The target is an RNA polymerase sigma-70 factor of the Sigma-E family, from Nocardioidaceae: MKASSSVTQAAEFTAFVRETGTQLHHAAMLLTGDHHLAEDLTQATYAKVFVSWRRVQAADSPLAYARTTLLNTFLSHRRLRRSGERPGDLTPPDEGHQPDPGTRLDLLEALRTLAPLDRAIVVLRYWEDRSVAETAADLGLTETTVRTRARRALQRLRPLVDIPERTFP

The starting design is an 86-residue minibinder: MSETEAGIKVYKAFIAALHFGADGRDVDRFEETLNRYEGYLAEEIVRFLRRALRLLKSGRITERELRRLKRQAIRFFIDGLLKEEE

Predicted complex (target, then binder):
């Protein structure tokens, strides 16, 4: 088929970016909590997708492929930022941003309290609507680990976002 | 589809509009999602979401109001997720 030139592949990739950009940007914002970091993460993700474009196009879901690339890039960046200090430590450093007593968090604030891996699990499971099995495969975890950590993370988020009755209109 | 499932979809779109909606695209997506799923939701919830949508479209929502809506939205989203995990 003569329609598979490099020009045609670039056009297909550009259309893919346009079609998926909002979804990946939202995920990147939920992971990073920062507009500039989210833009950098999204750009890094699309650069990786472009390098592997033939493989991504052949996948059952190119969006799922890109989404997984985004999450793994995020987790890798967290390790790389710390590799000169403590390789393999995925536990976030001291948050330093303990909420004041009585303060309730929005979604981005609440997600930043989670360790990077737990944040990735929550975003995949509940924002991206990936199954336990899909999440486990994407992150290289067991289904039991995904199920347990996801539930525990939601339960930890609940009191951080719970609004006292008197704050409702 | 259940009220809880519809609620999760609508509140996810609402949260996106609250946090990312400055250029209007996410507000449009929230409106579309609400239109699609409002039939599954309690009347008072739909009324609340329609009022919030009007505020977002007006461009005159205050920072205090926006923070309040963000905190309301996440609670209902998390509650819905916990119910679906059972």
């Amino acid at each position: 088929m003569k329609a598979s030139s490099s020009v045609t592949q670039a056009a297909e990739f550009t259309a893919f970016v346009r079609e998926t950009g909002t979804q990946l940007h939202h995920a990147a914002m939920l992971l990073t909590g920062d507009h500039h970091l989210a833009e950098d993460l999204t750009q890094a993700t699309y650069a990786k997708v472009f390098v592997s474009w033939r493989r991504v196009q052949a996948a059952d879901s190119p969006l799922a492929y890109a989404r997984t690339t985004l999450l793994n890039t995020f987790l890798s960046h967290r390790r790389l930022r710390r590799s000169g200090e403590r390789p393999g430590d995925l536990t976030p450093p001291d948050e330093g941003h303990q909420p004041d007593p009585g303060t309730r968090l929005d979604l981005l604030e609440a997600l930043r309290t989670l360790a990077p891996l737990d944040r990735a699990i929550v975003v995949l499971r509940y924002w991206e609507d990936r199954s336990v099995a899909e999440t486990a495969a994407d992150l290289g975890l067991t289904e039991t680990t995904v199920r347990t950590r996801a539930r525990r993370a939601l339960q930890r988020l609940r009191p951080l976002v719970d609004i006292p009755e008197r704050t409702f209109p | 589809m259940s009220e809880t499932e519809a609620g999760i979809k609508v509140y996810k779109a609402f949260i996106a509009a609250l946090h990312f909606g400055a250029d209007g695209r996410d507000v449009d997506r929230f409106e579309e999602t609400l239109n699609r799923y409002e039939g599954y939701l309690a009347e008072e919830i739909v009324r609340f979401l329609r009022r919030a949508l009007r505020l977002l479209k007006s461009g005159r929502i205050t920072e205090r109001e926006l923070r309040r809506l963000k905190r309301q939205a996440i609670r209902f989203f998390i509650d819905g997720l916990l119910k679906e995990e059972e």

The site combines a hydrophobic surface, including target Leu107, Tyr126, Trp127, Leu154 and Val161, with charged residues such as Asp106, Arg125, Asp129 and Arg158. The binder meets it mainly through helices 1 and 4, and also reaches target His26, Met29 and the loop residue Phe168.

All structures and outcomes here are a computer model's predictions, not laboratory measurements. Each candidate makes one or two swaps in the incumbent, the best binder so far, and is compared with it.

## Candidate 1: Ile15Gly and Glu85Met

In helix 1, Ile15 rests against target Leu107 and Trp127. In helix 4, Glu85 forms a salt bridge with target Arg125 and a hydrogen bond with Tyr126. Swapping them for glycine and methionine gives a large predicted loss.

Gly15 only grazes target Trp127, while Met85 trades both polar bonds for contact with target Arg151. Either swap could be responsible, since one removes hydrophobic bulk and the other a complementary charge.

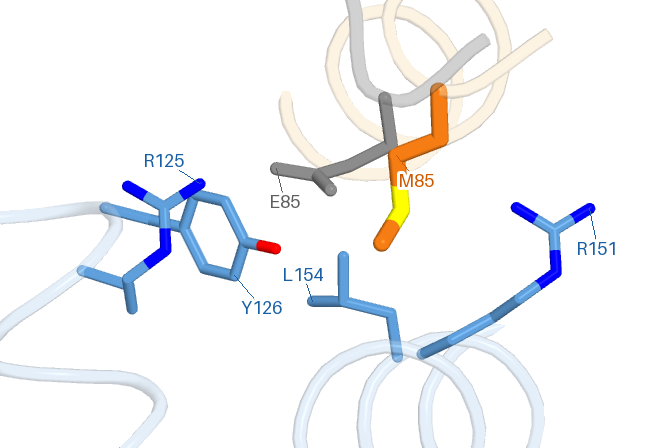
Glu85Met, with the old side chain gray, the new one orange, and target Arg125, Tyr126, Arg151 and Leu154 blue. In every panel, a dashed line is a polar contact in that particular model; the description keeps to bonds found in a majority of the models.

## Candidate 2: Ile74Met and Phe77Pro

Both swaps fall in helix 4, where Ile74 contacts target Asp106, Leu107 and Val161, and Phe77 brushes target Tyr126. The predicted loss is large.

Met74 keeps the same partners, but Pro77 makes no lasting contact. Proline interrupts a helix's backbone hydrogen bonds, making it the likelier culprit, though the pair cannot prove that.

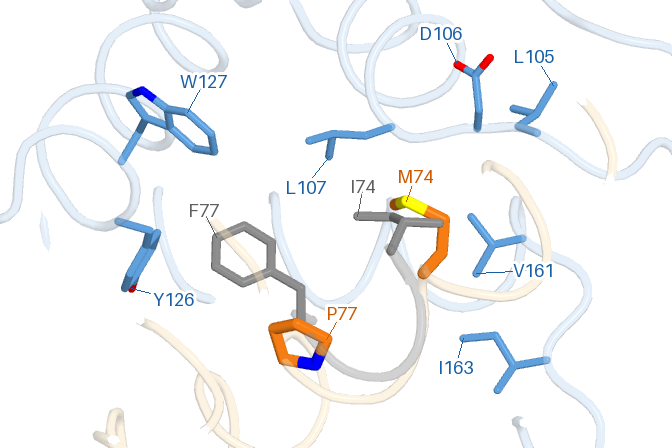
Ile74Met and Phe77Pro near target Asp106, Leu107, Tyr126, Trp127 and Val161.

## Candidate 3: Ile15Phe

An aromatic ring replaces the isoleucine lying against target Leu107 and Trp127. This brings a large predicted loss.

The model cannot place the binder reliably, so there are no new contacts to read. The ring may simply be too big for the space.

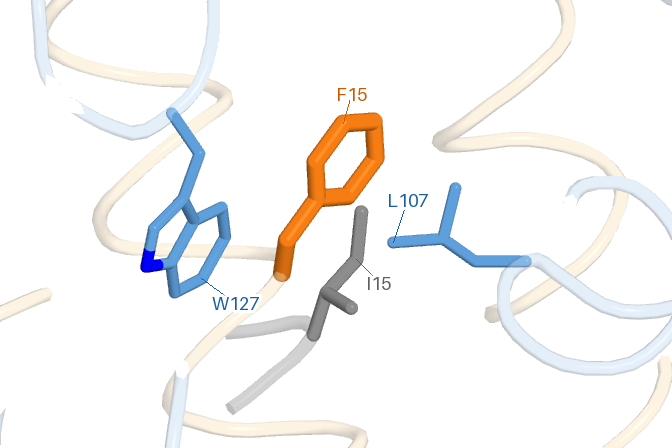
Ile15Phe beside target Leu107 and Trp127.

## Candidate 4: Leu81Gln

Leu81, which lies against target Tyr126 and Leu154 from helix 4, becomes glutamine. A large predicted loss follows.

Gln81 has the same neighbors, which suggests a problem of chemistry: a polar amide is costly to bury against hydrophobic side chains.

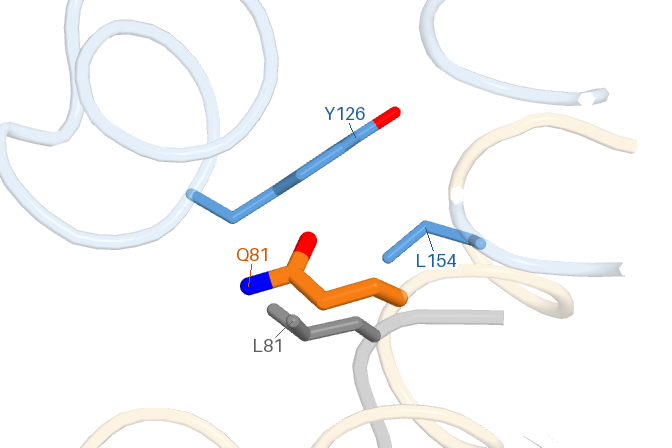
Leu81Gln with target Tyr126 and Leu154.

## Candidate 5: Gln72Glu

This swap puts a negative charge on helix 4, where Gln72 touches target Ile163 and Phe168. It yields a predicted gain and becomes the incumbent.

Glu72 merely skims target Arg104, and binder Arg75 loses its salt bridge to target Asp162. Some like charges also draw closer, so the contacts do not explain the gain.

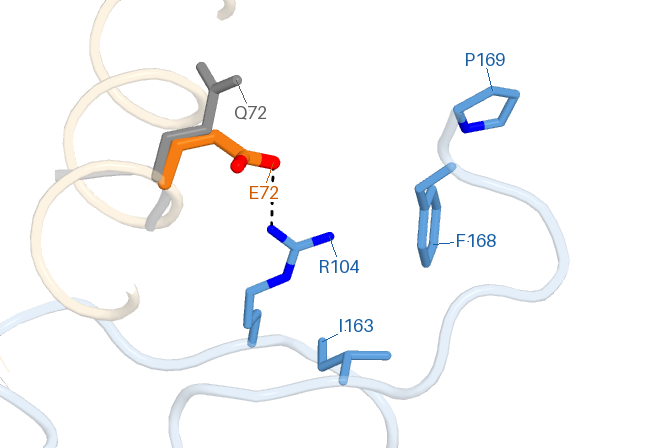
Gln72Glu with target Arg104, Ile163 and Phe168.

## Candidate 6: Leu82Tyr

Late in helix 4, tyrosine replaces a leucine that contacts target Leu154 and Arg158. The result is a predicted loss.

Tyr82 keeps target Arg158 but lets go of Leu154. The larger ring probably fits this hydrophobic spot less well.

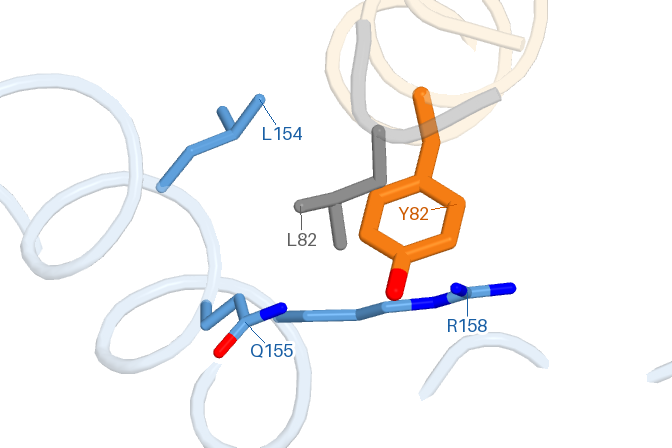
Leu82Tyr near target Leu154, Gln155 and Arg158.

## Candidate 7: Ile45His

Ile45 sits in helix 3, with no consistent hold on the target. Histidine here produces a predicted gain and joins Glu72 in the incumbent.

His45 meets target Phe168, as do binder Glu44, Phe48 and Phe76. The benefit plausibly comes from this small cradle forming around the target's ring.

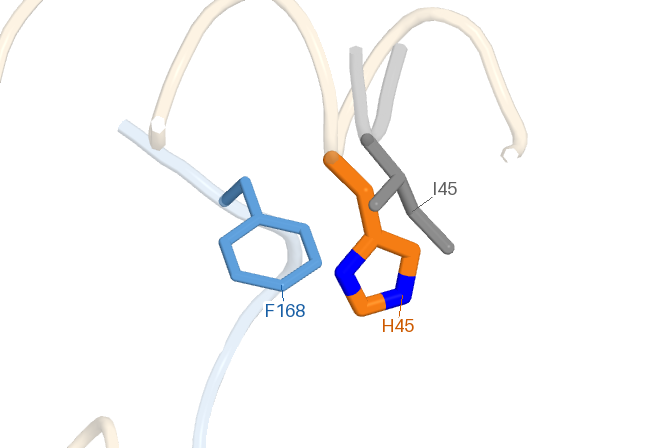
Ile45His beside target Phe168.

## Candidate 8: Phe76Leu

Phe76, helix 4's contact with target Phe168, is trimmed to leucine. That registers as a predicted loss.

Leu76 no longer holds the target, and binder Phe48 also parts from Phe168. A smaller side chain without a ring seems less able to support the cradle.

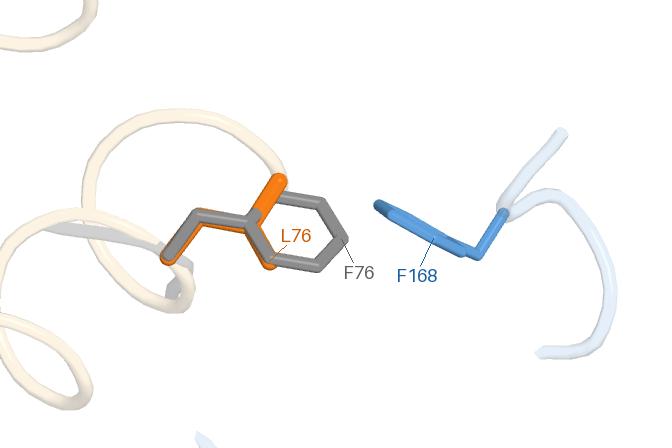
Phe76Leu with target Phe168.

## Candidate 9: Phe20Leu

The same exchange is made in helix 1, where Phe20 leans on target His26 and Met29. Here the predicted loss is large.

Leu20 keeps both partners, adds target Leu30 and Trp127, and makes a backbone hydrogen bond to target His25. Meanwhile, binder His45 loses target Phe168. The local contacts offer no clear explanation, though the binder may sit differently without the ring.

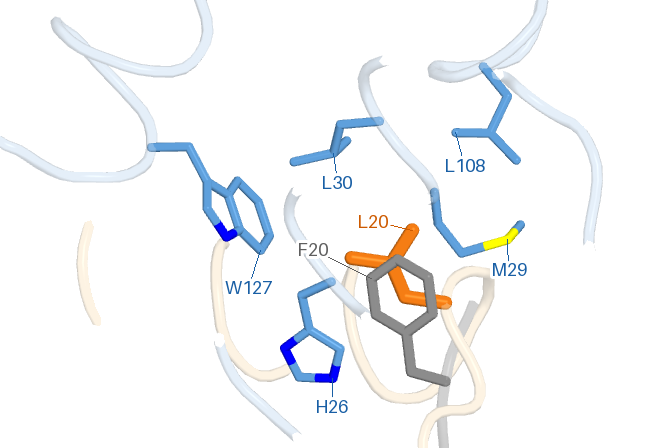
Phe20Leu among target His26, Met29, Leu30 and Trp127.

## Candidate 10: His19Phe

His19 in helix 1 touches target Asp106 and Leu108. Replacing it with phenylalanine causes a large predicted loss.

Phe19 moves onto target Leu107, which binder Ile15 gives up. The new ring may crowd its neighbor, and it lacks the polarity that likely suits histidine beside an aspartate.

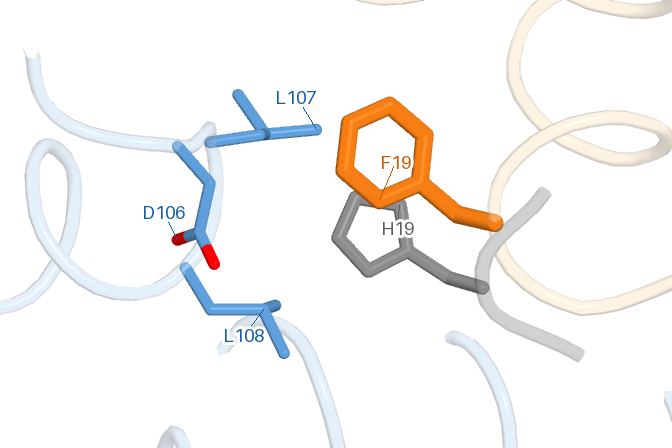
His19Phe near target Asp106, Leu107 and Leu108.

## Candidate 11: Ile78Tyr

In the incumbent, Ile78 of helix 4 contacts target Val161. With tyrosine there, the design suffers a large predicted loss.

Tyr78 lies against target Leu154 and Arg158, while binder Lys12, Ile15 and His19 all shed contacts. Extra bulk on helix 4 may be levering helix 1 out of position.

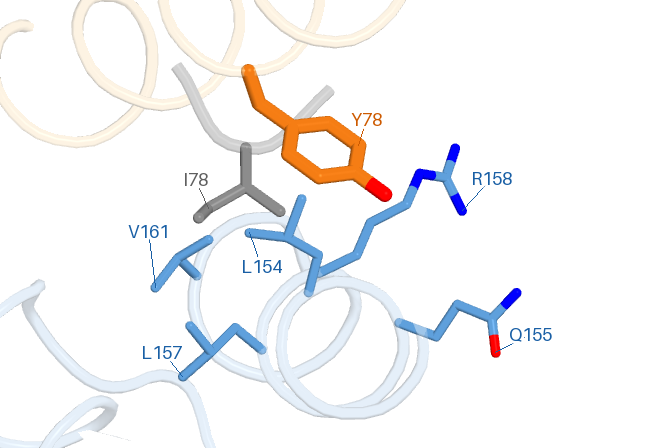
Ile78Tyr with target Leu154, Arg158 and Val161.

## Candidate 12: Lys12Gln

From helix 1, Lys12 lies along target Trp127, hydrogen-bonds to its backbone and forms a salt bridge with target Asp129. Glutamine gives a predicted loss.

Gln12 preserves both interactions with target Trp127. Only the salt bridge disappears, which points to the value of the positive charge.

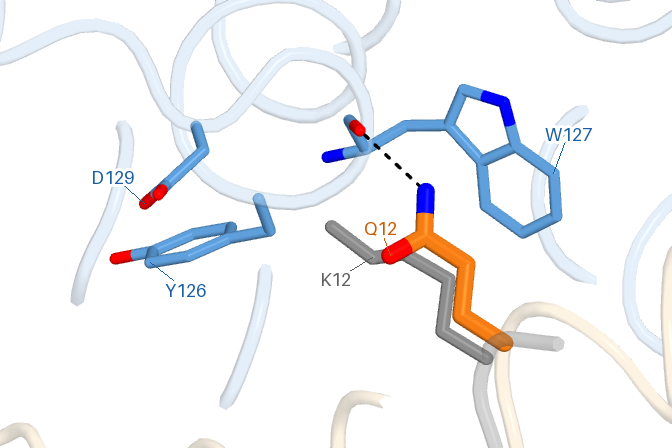
Lys12Gln beside target Tyr126, Trp127 and Asp129.

## Candidate 13: Arg71Gln

Arg71 in helix 4 touches target Arg104 and Asp106, and hydrogen-bonds to the Arg104 backbone. Glutamine leaves the prediction about level, so the incumbent stays.

Gln71 retains the contact and hydrogen bond with target Arg104, suggesting that this position can do without a charge.

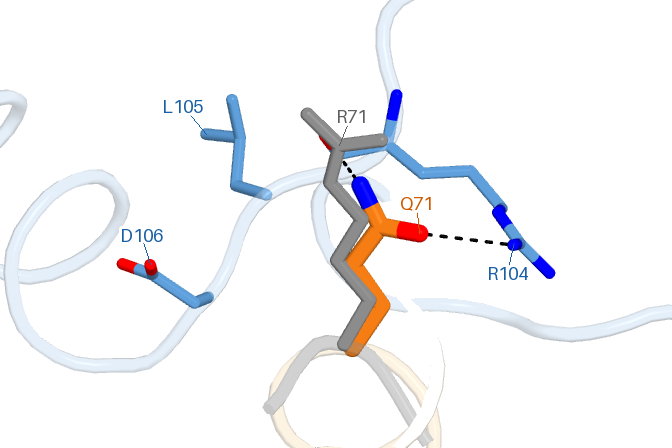
Arg71Gln near target Arg104, Leu105 and Asp106.

## Candidate 14: Tyr11Met

Methionine replaces Tyr11, a helix 1 residue in only glancing contact with target Phe168. The outcome is a large predicted loss.

Met11 has no persistent target contact, and binder Glu44 and His45 both lose target Phe168. Tyrosine may act indirectly, bracing the residues around that ring.

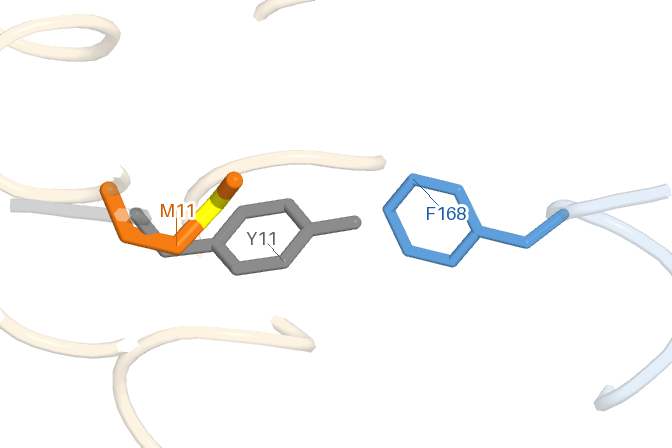
Tyr11Met with target Phe168.

## Candidate 15: Ile74Asn and Leu81Val

Ile74 spans target Asp106, Leu107 and Val161, while Leu81 covers target Tyr126 and Leu154. Making the first polar and the second shorter leads to a large predicted loss.

Asn74 holds only target Leu107, whereas Val81 keeps both partners. Poorer hydrophobic packing is a reasonable guess, but the blame cannot be divided.

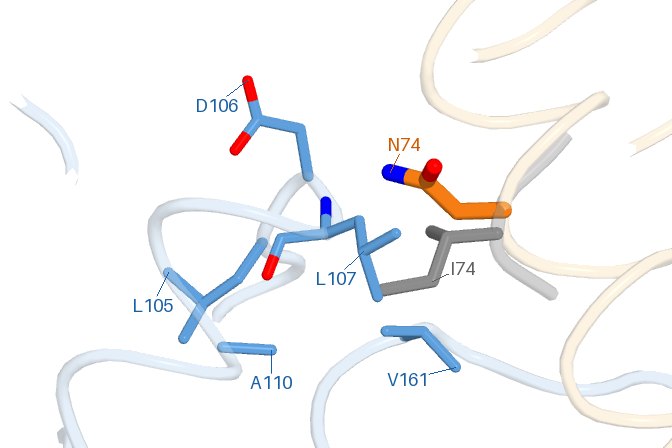
Ile74Asn among target Asp106, Leu107 and Val161.

## Candidate 16: Asp26Glu

Binder Asp26, in helix 2, hydrogen-bonds to target His26. Lengthening it to glutamate makes essentially no predicted difference, and the swap is not kept.

Glu26 touches the same histidine without the hydrogen bond, so that bond appears dispensable.

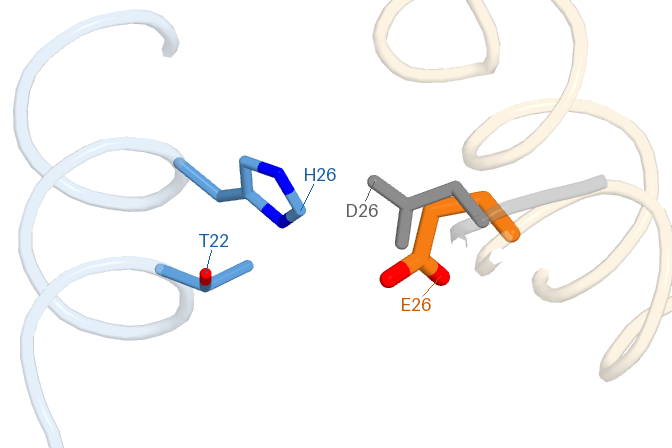
Asp26Glu beside target Thr22 and His26.

## Candidate 17: Asp26Ile and Phe77Trp

Isoleucine replaces the aspartate bonded to target His26, and tryptophan replaces Phe77, which in the incumbent rests on target Trp127. Together they deliver a predicted gain, and both are kept.

Ile26 lies against target His26, and Trp77 spreads across target Leu107, Tyr126 and Trp127. Binder His19 gains a hydrogen bond to the backbone of target Leu107, and binder Lys70 a salt bridge with target Asp106. The broader ring may cover the hydrophobic patch better, but neither swap is tested alone.

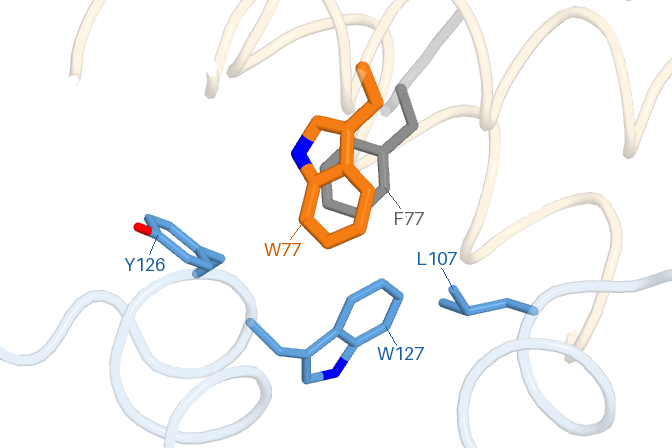
Phe77Trp with target Leu107, Tyr126 and Trp127.

## What this target wants

The best design overall carries Asp26Ile, Ile45His, Gln72Glu and Phe77Trp. It shows a large predicted gain over the start, with a confidently modelled interface.

Its sequence is: MSETEAGIKVYKAFIAALHFGADGRIVDRFEETLNRYEGYLAEEHVRFLRRALRLLKSGRITERELRRLKREAIRFWIDGLLKEEE

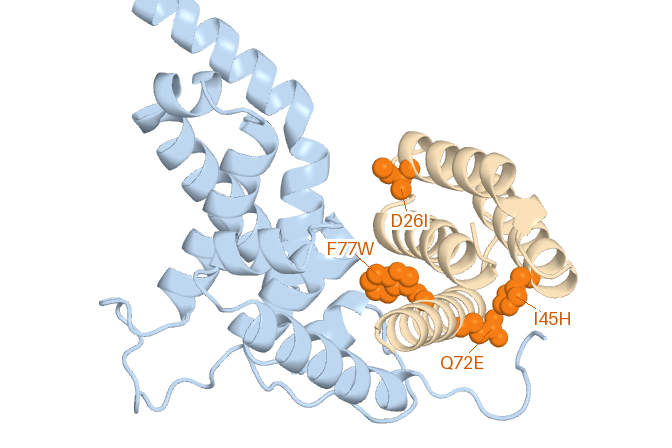
The final complex, with the target pale blue, the binder pale orange, and side chains that differ from the start as orange spheres.

The predictions favor a closely fitted hydrophobic face on helices 1 and 4. Binder Ile15 and Ile74 meet target Leu107, Leu81 and Leu82 meet target Leu154, and Ile78 sits by target Leu157 and Arg158. Rings are favored at particular binder positions: Phe20 against target His26 and Met29, the polar His19 beside target Asp106, and Tyr11, His45 and Phe76 in the region of target Phe168, although Phe48 and Phe76 make the direct contacts there in the final model. Trp77 is favored in combination with Ile26.

Among the binder's charges, the predictions prefer a positive Lys12 opposite target Asp129 and, for unclear reasons, glutamate at position 72. Glu85 opposite target Arg125 may matter too, while position 71 accepts a neutral glutamine.

They argue against bulky rings at binder positions 15, 78 and 82, leucine in place of the rings at 20 and 76, and a polar amide at 81. On the weaker evidence of paired swaps, they also discourage glycine at 15, asparagine at 74 and proline within helix 4.